Fitting a helical minibinder to a Halomonas antitoxin domain

The site on this target, the antitoxin Xre/MbcA/ParS-like toxin-binding domain-containing protein from Halomonas, poses a mixed chemical problem. Aromatic and aliphatic side chains lie among carboxylates and loop backbone, so a binder must cover nonpolar surface without leaving polar groups stranded. The structures and outcomes that follow are all computed predictions, none tested by experiment.

Target sequence: MSRQRYTEEFKVEAIKQVTERGHPVAEVVDAEAVLDYVVNVFEDADIAREWLHCEVPALSGSRPMDLLGTSRGRQSIREALGKIECGEFS

Starting binder, 88 residues: SDEELDRLVDEIVEAIKNRKSDEEIEKLLDKVQAAMEENIELSEEELKKRYNRIKEYLLKQPRLIRIFRKFQKFMARLLVRRRARKKQ

Predicted starting complex, target first:
Amino acid sequence: MSRQRYTEEFKVEAIKQVTERGHPVAEVVDAEAVLDYVVNVFEDADIAREWLHCEVPALSGSRPMDLLGTSRGRQSIREALGKIECGEFS
Amino acid sequence: SDEELDRLVDEIVEAIKNRKSDEEIEKLLDKVQAAMEENIELSEEELKKRYNRIKEYLLKQPRLIRIFRKFQKFMARLLVRRRARKKQ
């Protein structure tokens, strides 16, 4: 219960950034899927939250949080996470 | 103490090559992980070099896949924590 609820609160905070900019429902759904993937990769919601706010070299120094609002940004996040899953930590 | 980290890396690599038990290898991995956390002066590239060396040997033995996954997750989290602390 508490671990699952903590994960949901993390997603609500990140999704607010997307929702507050008036994005279509499909974009919000895709952003939620990306956030689920971040949590899956790190298996730690606190670490996932920290990663979203880090300037990530694989994203040209961008913060993943700032890329959630566009399909291109979300694809870039997915590609960075895929590299991490392959053991390439950039 | 990067010398201590390198000694531990040599030790776990030898244990893997000599086919020590999963338990012995995992205990050595725990020591490697602690040494990486304590060695705050190492760059990400220097940490990745040690990780990749151990990874190479872990991947040669399918029985060690759980231990590899544990190490992979540890590294991913460690690098995030290091990047977060540098921003402060």
């Amino acid at each position: 219960m508490s671990r699952q609820r903590y994960t949901e609160e993390f997603k609500v905070e990140a999704i607010k950034q997307v929702t507050e900019r008036g994005h279509p429902v499909a974009e919000v759904v895709d952003a939620e899927a990306v956030l689920d993937y971040v949590v899956n990769v790190f298996e730690d919601a606190d670490i996932a939250r920290e990663w979203l706010h880090c300037e990530v070299p694989a994203l040209s120094g961008s913060r993943p949080m700032d890329l959630l609002g566009t399909s291109r940004g979300r694809q870039s996040i997915r590609e960075a996470l895929g590299k991490i899953e392959c053991g390439e930590f950039s | 103490s990067d010398e201590e980290l390198d000694r531990l890396v040599d030790e776990i690599v030898e244990a893997i090559k000599n086919r020590k038990s999963d338990e012995e290898i995992e205990k050595l991995l725990d020591k490697v992980q602690a040494a990486m956390e304590e060695n705050i002066e190492l760059s990400e590239e220097e940490l990745k070099k040690r990780y990749n060396r151990i990874k190479e040997y872990l991947l040669k033995q399918p029985r060690l896949i759980r231990i590899f996954r544990k190490f992979q997750k540890f590294m991913a989290r460690l690098l995030v924590r290091r990047r977060a602390r540098k921003k402060q």

The binder engages through its third and fourth helices. Helix 4 lies across target F42, I47, E50 and W51, and both helices meet target F89, next to the C terminus. Each variant is made from, and compared with, the best design so far, the incumbent.

1. K55Y/A76R/L79V is predicted to bind far worse than the starting design. In the incumbent, binder A76 sits against target F42 and F89, L79 also meets F89, and K55 grazes target C86 and G87. The variant has no reliable pose. A long, charged arginine between two phenyl rings is a plausible cause, though any of the three replacements could contribute.

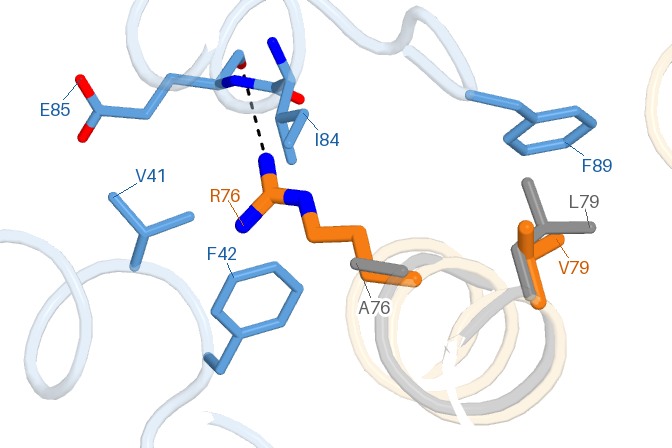
A76R/L79V near target F42, I84 and F89, with old side chains gray, new ones orange and target residues blue. Here and below, any dashes link polar atoms that lie close in one sampled model; the description keeps to bonds found in a majority of the models.

2. Following M75L/R77F/R83E, predicted binding is greatly reduced, and the complex cannot be modelled with confidence. Binder M75 rests on target F89, while R77 and R83 hydrogen bond to the backbone of target F42 and S90, respectively. Neither phenylalanine nor glutamate can donate such a bond, and glutamate brings negative charge toward an acidic surface.

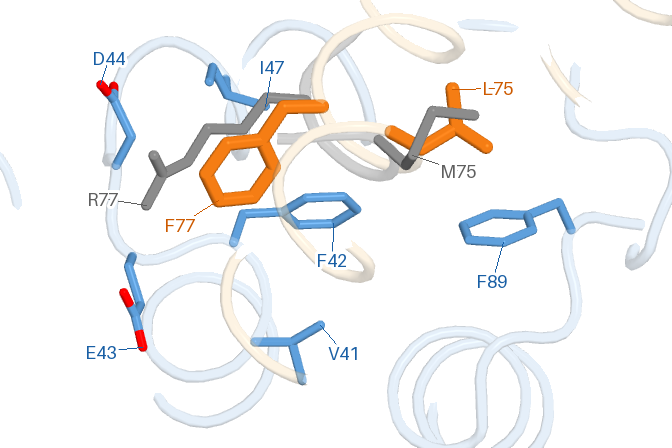
M75L/R77F with target F42, E43, I47 and F89.

3. K48Y/A76E is likely to be highly detrimental to binding. Binder K48 lies along target F89 and bonds to its backbone, a reach that tyrosine may not reproduce. Glutamate at 76 again puts charge where a methyl group meets aromatic rings. With no dependable pose, the two effects cannot be separated.

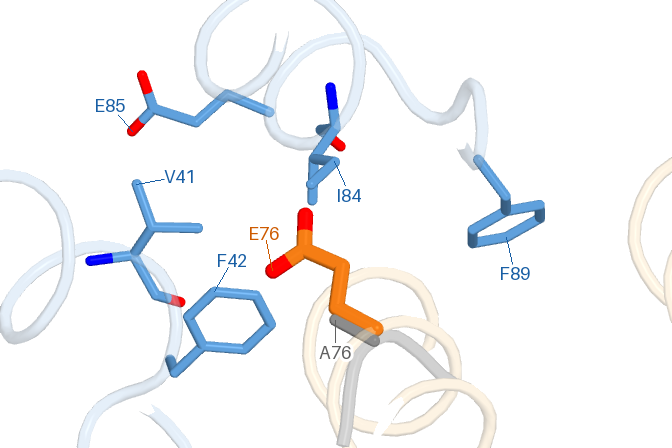
A76E with target F42, I84 and F89.

4. Against the incumbent, K55I/R77E/K87M gives a far worse prediction and no convincing pose. It removes three positive charges, including binder K87, which pairs with target E55. It also exchanges R77, which packs against target I47, for a carboxylate close to target E43 and D44, where repulsion would be expected.

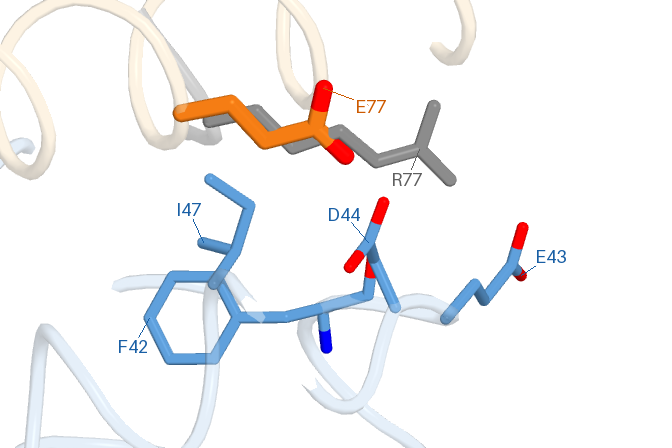
R77E with target F42, E43, D44 and I47.

5. With Y51V/K73Y/V80I, predicted binding falls sharply and the placement becomes uncertain. Valine takes away the ring that binder Y51 lays on target F89, and tyrosine cannot keep the salt bridge from binder K73 to target E43. Binder V80 nestles among target F42, I47, E50 and W51, where even one more carbon might crowd.

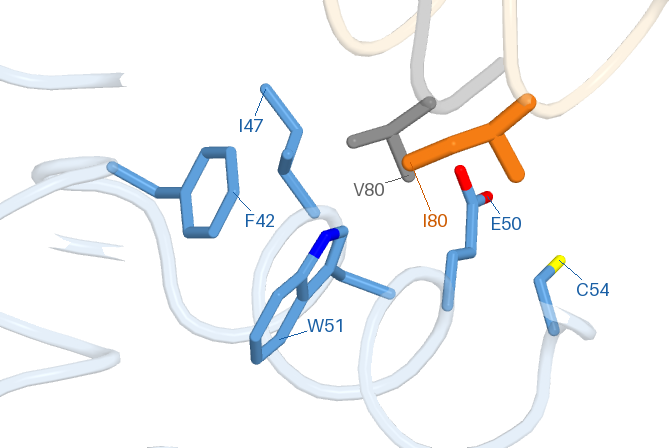
V80I with target F42, I47, E50 and W51.

6. R77M/L79F is likely to be detrimental, though less severely than the preceding variants. Methionine could preserve the nonpolar contact of binder R77 with target I47, but not its backbone hydrogen bond, and phenylalanine at 79 adds bulk beside target F89. No trustworthy pose emerges to show which matters.

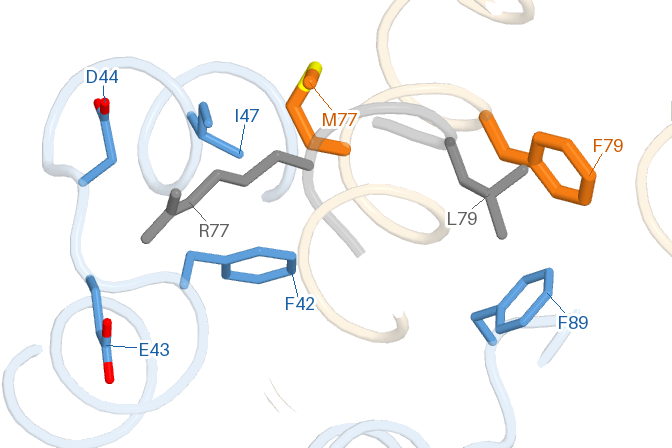
R77M/L79F with target F42, I47 and F89.

7. K55R/R77E is computed to be far worse than the incumbent, again without a settled pose. The replacement at binder 55 keeps the charge of a residue that hardly reaches the target. Suspicion therefore falls on R77E, which removes the donor to the target F42 backbone and reverses the charge, although it is not tested alone.

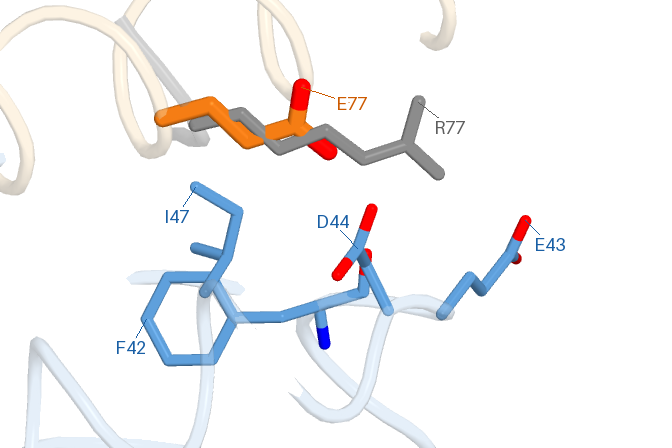
R77E beside target F42, E43 and D44.

8. Following R77K/V80R, predicted binding is greatly reduced, with no credible docking. Lysine retains the charge at binder 77, though with less reach and fewer donor groups. The more drastic change is at 80, where arginine must fit a largely hydrophobic patch, around target F42, I47 and W51, that accommodates a compact valine.

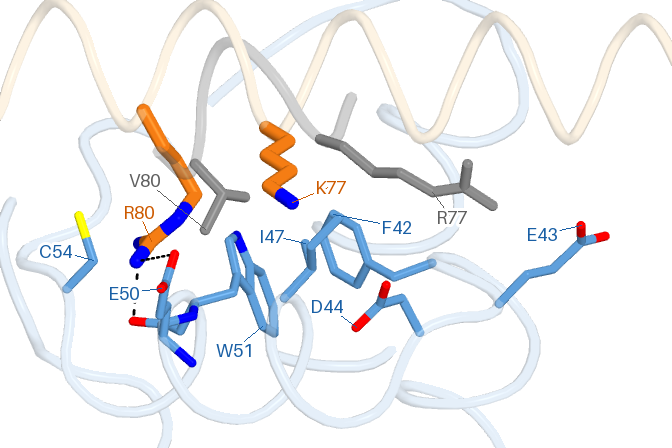
R77K/V80R with target F42, I47, E50 and W51.

9. Q72N is likely to be highly beneficial, and it becomes the incumbent. Binder Q72 hydrogen bonds to the backbone of target I84 and E85; asparagine keeps the E85 bond and packs against target F89. Binder K55 and K73 gain backbone bonds to target C86 and N40, respectively, while binder A76 loses touch with F89. Shortening the amide by one methylene probably lets the helices seat in a way that suits their other donors.

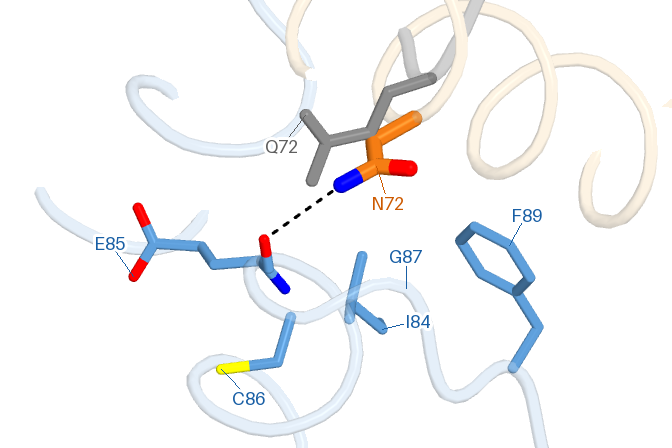
Q72N with target I84, E85, G87 and F89.

10. Relative to this incumbent, K48N/K55L/N72S is predicted to be far worse and yields no reliable pose. All three original binder side chains bond to backbone near the target's C terminus: K48 to F89, K55 to C86 and G87, and N72 to E85. Leucine has no side-chain donor, and asparagine at 48 and serine at 72 may be too short.

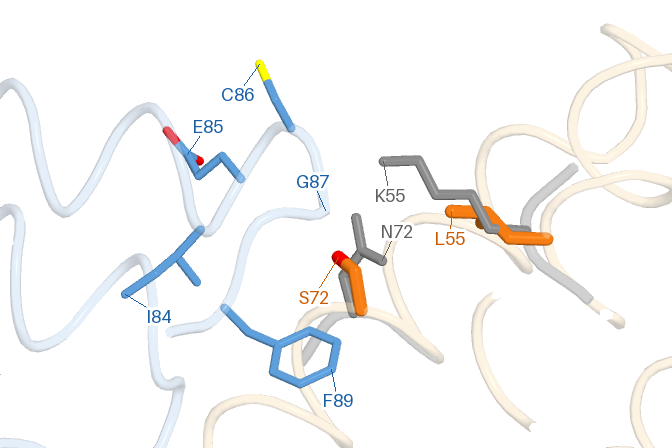
K55L/N72S with target E85, C86, G87 and F89.

11. Following K73R, predicted binding is essentially unaltered, and the incumbent stays. Arginine keeps the lysine's bond to the target N40 backbone and its salt bridge with target E43. It trades a backbone bond to target V41 for packing and adds a bridge to target E85, while binder R77 also pairs with E43. The extra ion pairs bring no evident gain, perhaps because water competes for them.

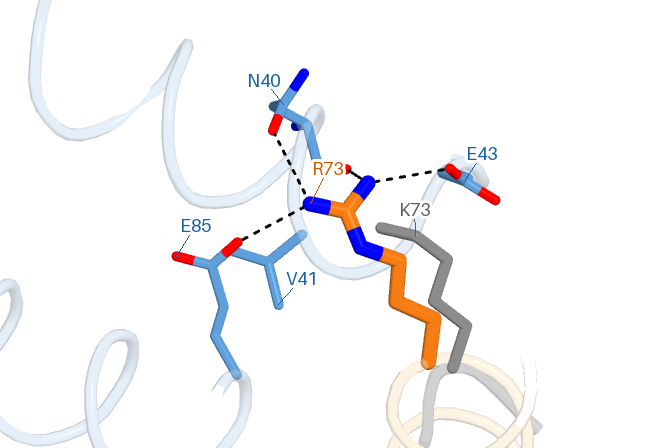
K73R with target N40, V41, E43 and E85.

12. N52D/K55N/A84E is likely to be strongly detrimental. Binder N52 only brushes target G87, and aspartate makes no lasting contact. Asparagine at 55 also loses contact, giving up the lysine's bonds to the target C86 and G87 backbone. Binder E84 still lies against target E50, as alanine did, but now sets acid against acid. Both the lost bonds and the added negative charge could be responsible.

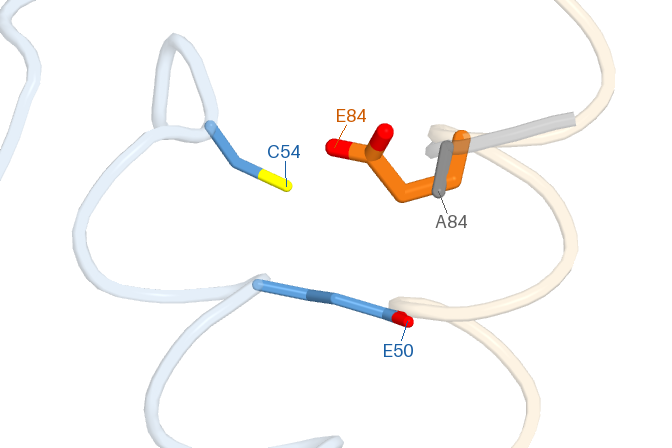
A84E with target E50 and C54.

13. R77E/L79Q is computed to be far worse than the incumbent, with no well-defined complex. Binder 77 again loses its donor to the target F42 backbone, and a polar amide supplants the leucine against target F89. Every variant carrying R77E fares this badly, despite different accompanying replacements, which strengthens the case against an acid there.

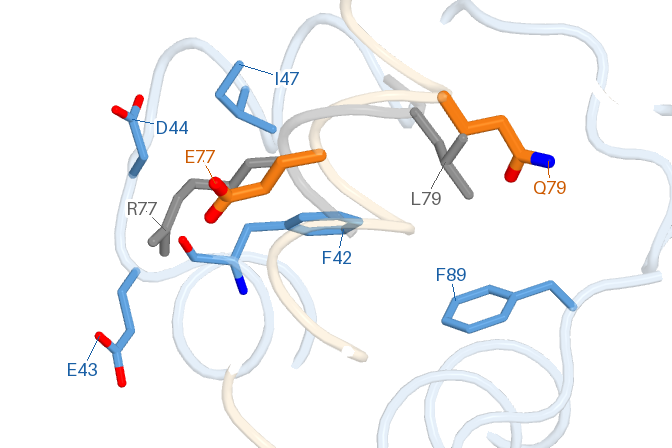
R77E/L79Q with target F42, E43, D44 and F89.

14. Following R83K/R85A, predicted binding is enhanced, and both replacements are carried forward. Binder R83 bonds to the target S90 backbone, whereas K83 packs against target C54. Binder 85 has no persistent target contact before or after, though alanine generally favors a helix. Binder N72 adds a bond to the target I84 backbone and leaves F89. These exchanges do not clearly explain the gain or assign it to either replacement.

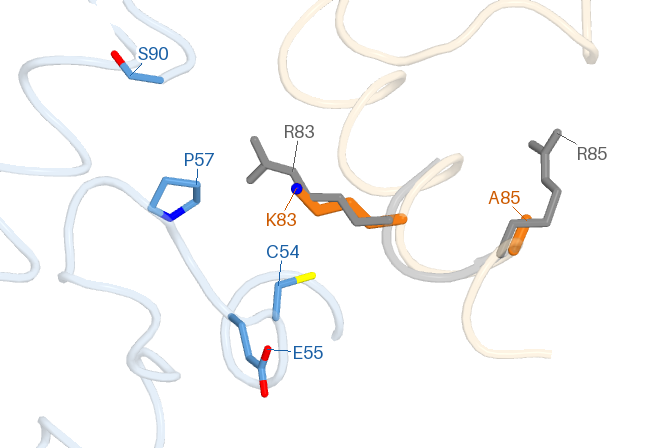
R83K/R85A with target C54, E55 and S90.

15. K48V is likely to be neutral for binding and is not kept. Valine still packs against target F89 but cannot bond to its backbone. Binder A76 regains F89 and R77 pairs with target E43, while binder K73 loses its backbone bonds to target N40 and V41. The hydrogen bond from K48 thus seems dispensable, at least while packing remains.

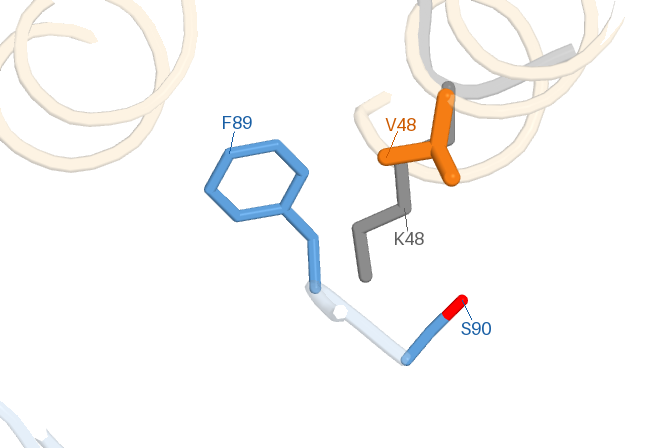
K48V with target F89 and S90.

16. Y51F/F68I/K87R is predicted to be about equivalent to the incumbent, which stays. Phenylalanine at binder 51 covers target G87 and F89 as tyrosine does, suggesting that the hydroxyl adds little. Isoleucine at 68 loses the ring's glancing contact with target E85 through G87. Binder 87 exchanges a backbone bond to target H53 for a salt bridge with target E50.

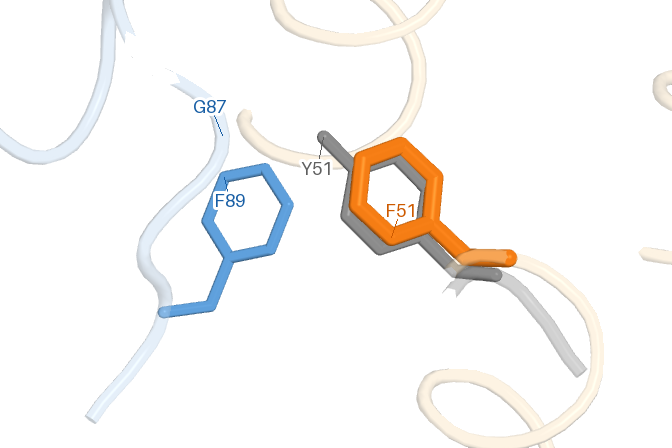
Y51F with target G87 and F89.

17. Following K73Q, predicted binding is little changed, so lysine remains. Glutamine still rests against target E43 but forfeits the salt bridge and the backbone bonds to target N40 and V41. Binder R77 picks up a bridge to E43, which may compensate. With lysine, arginine and glutamine performing alike, charge at binder 73 appears optional.

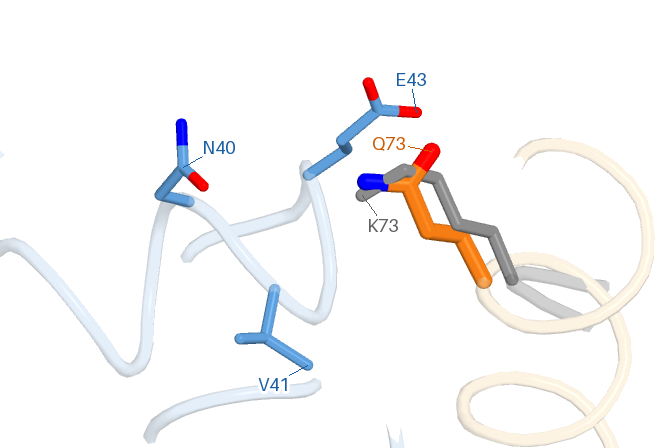
K73Q with target N40, V41 and E43.

18. N72R/R81K/K87F is likely to be detrimental. Arginine at binder 72 keeps the bond to the target E85 backbone and packs on target E85 and G87, but loses the bond to target I84. Binder K81 meets target I47 as arginine does, while F87 gives up the bond to target H53. Binder K73 loses its backbone bonds as Y51 and R77 gain others. A longer residue at 72 may shift the helix, but its effect is not isolated.

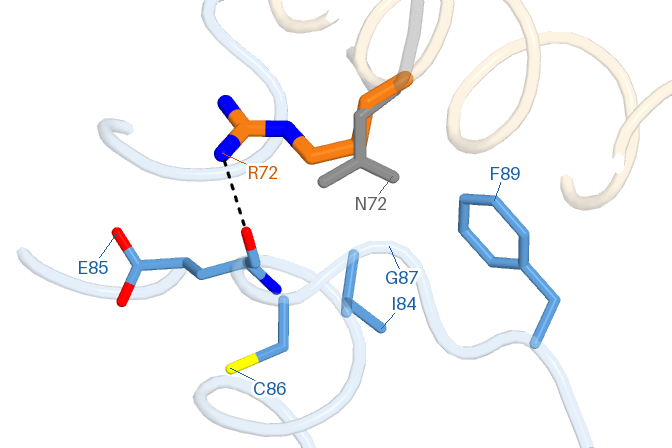
N72R with target I84, E85, G87 and F89.

19. Y51H/K73R/M75F is predicted to be better than the incumbent and takes its place. Histidine at binder 51 keeps contact with target G87 and F89, and phenylalanine at 75 offers F89 an aromatic partner in place of methionine. Binder R73 bonds to target N40 and bridges target E43 and E85. Binder K55 and N72 now pack against target G87, and A76 against target I84, although the backbone bonds to I84 and H53 disappear. K73R alone was neutral earlier, so the ring replacements or the combination may account for the gain.

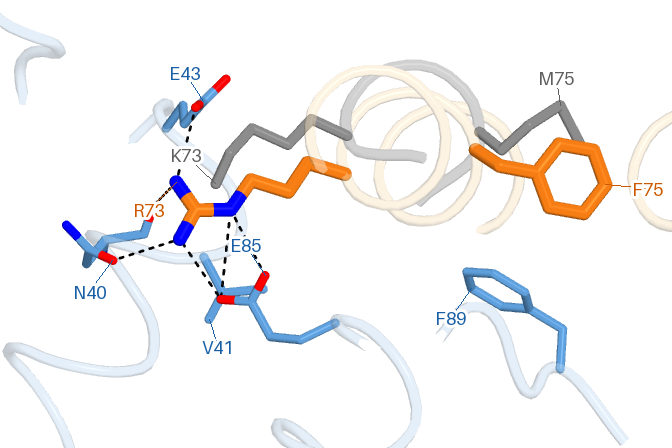
K73R/M75F with target N40, E43, E85 and F89.

The best design overall carries Y51H/Q72N/K73R/M75F/R83K/R85A. It is predicted to bind far better than the start, with a confidently modelled interface.

Final binder: SDEELDRLVDEIVEAIKNRKSDEEIEKLLDKVQAAMEENIELSEEELKKRHNRIKEYLLKQPRLIRIFRKFNRFFARLLVRRKAAKKQ

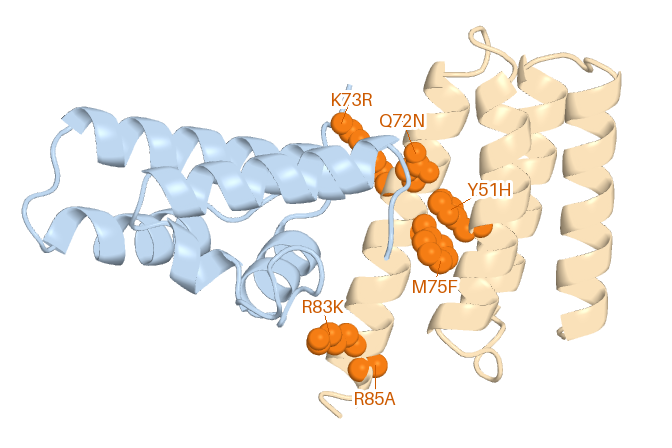
The final complex, with the target pale blue, the binder pale orange and side chains that differ from the start as orange spheres.

For this target, the predictions favor close nonpolar packing bordered by donors to its backbone. Binder A76 and V80 supply small hydrophobic side chains against target F42, I84, I47 and W51. Target F89 is enclosed by a ring at binder 51, hydrophobic residues at 75 and 79, and aliphatic packing from 48. The clearest single preference is for asparagine, a short amide, at binder 72, bonded to the target E85 backbone. Lysine at 55 and arginine at 77 are worth retaining as long donors to the backbone of target G87 and F42, with lysine at 83 against target C54. Binder 48, 73 and 87 appear more tolerant.

The predictions disfavor acids at binder 76, 77 and 84, bulk or charge at 76 and 80, and removal of the donors at 55 and 77. These cautions rest on combined replacements, so they are less certain than the preference at 72.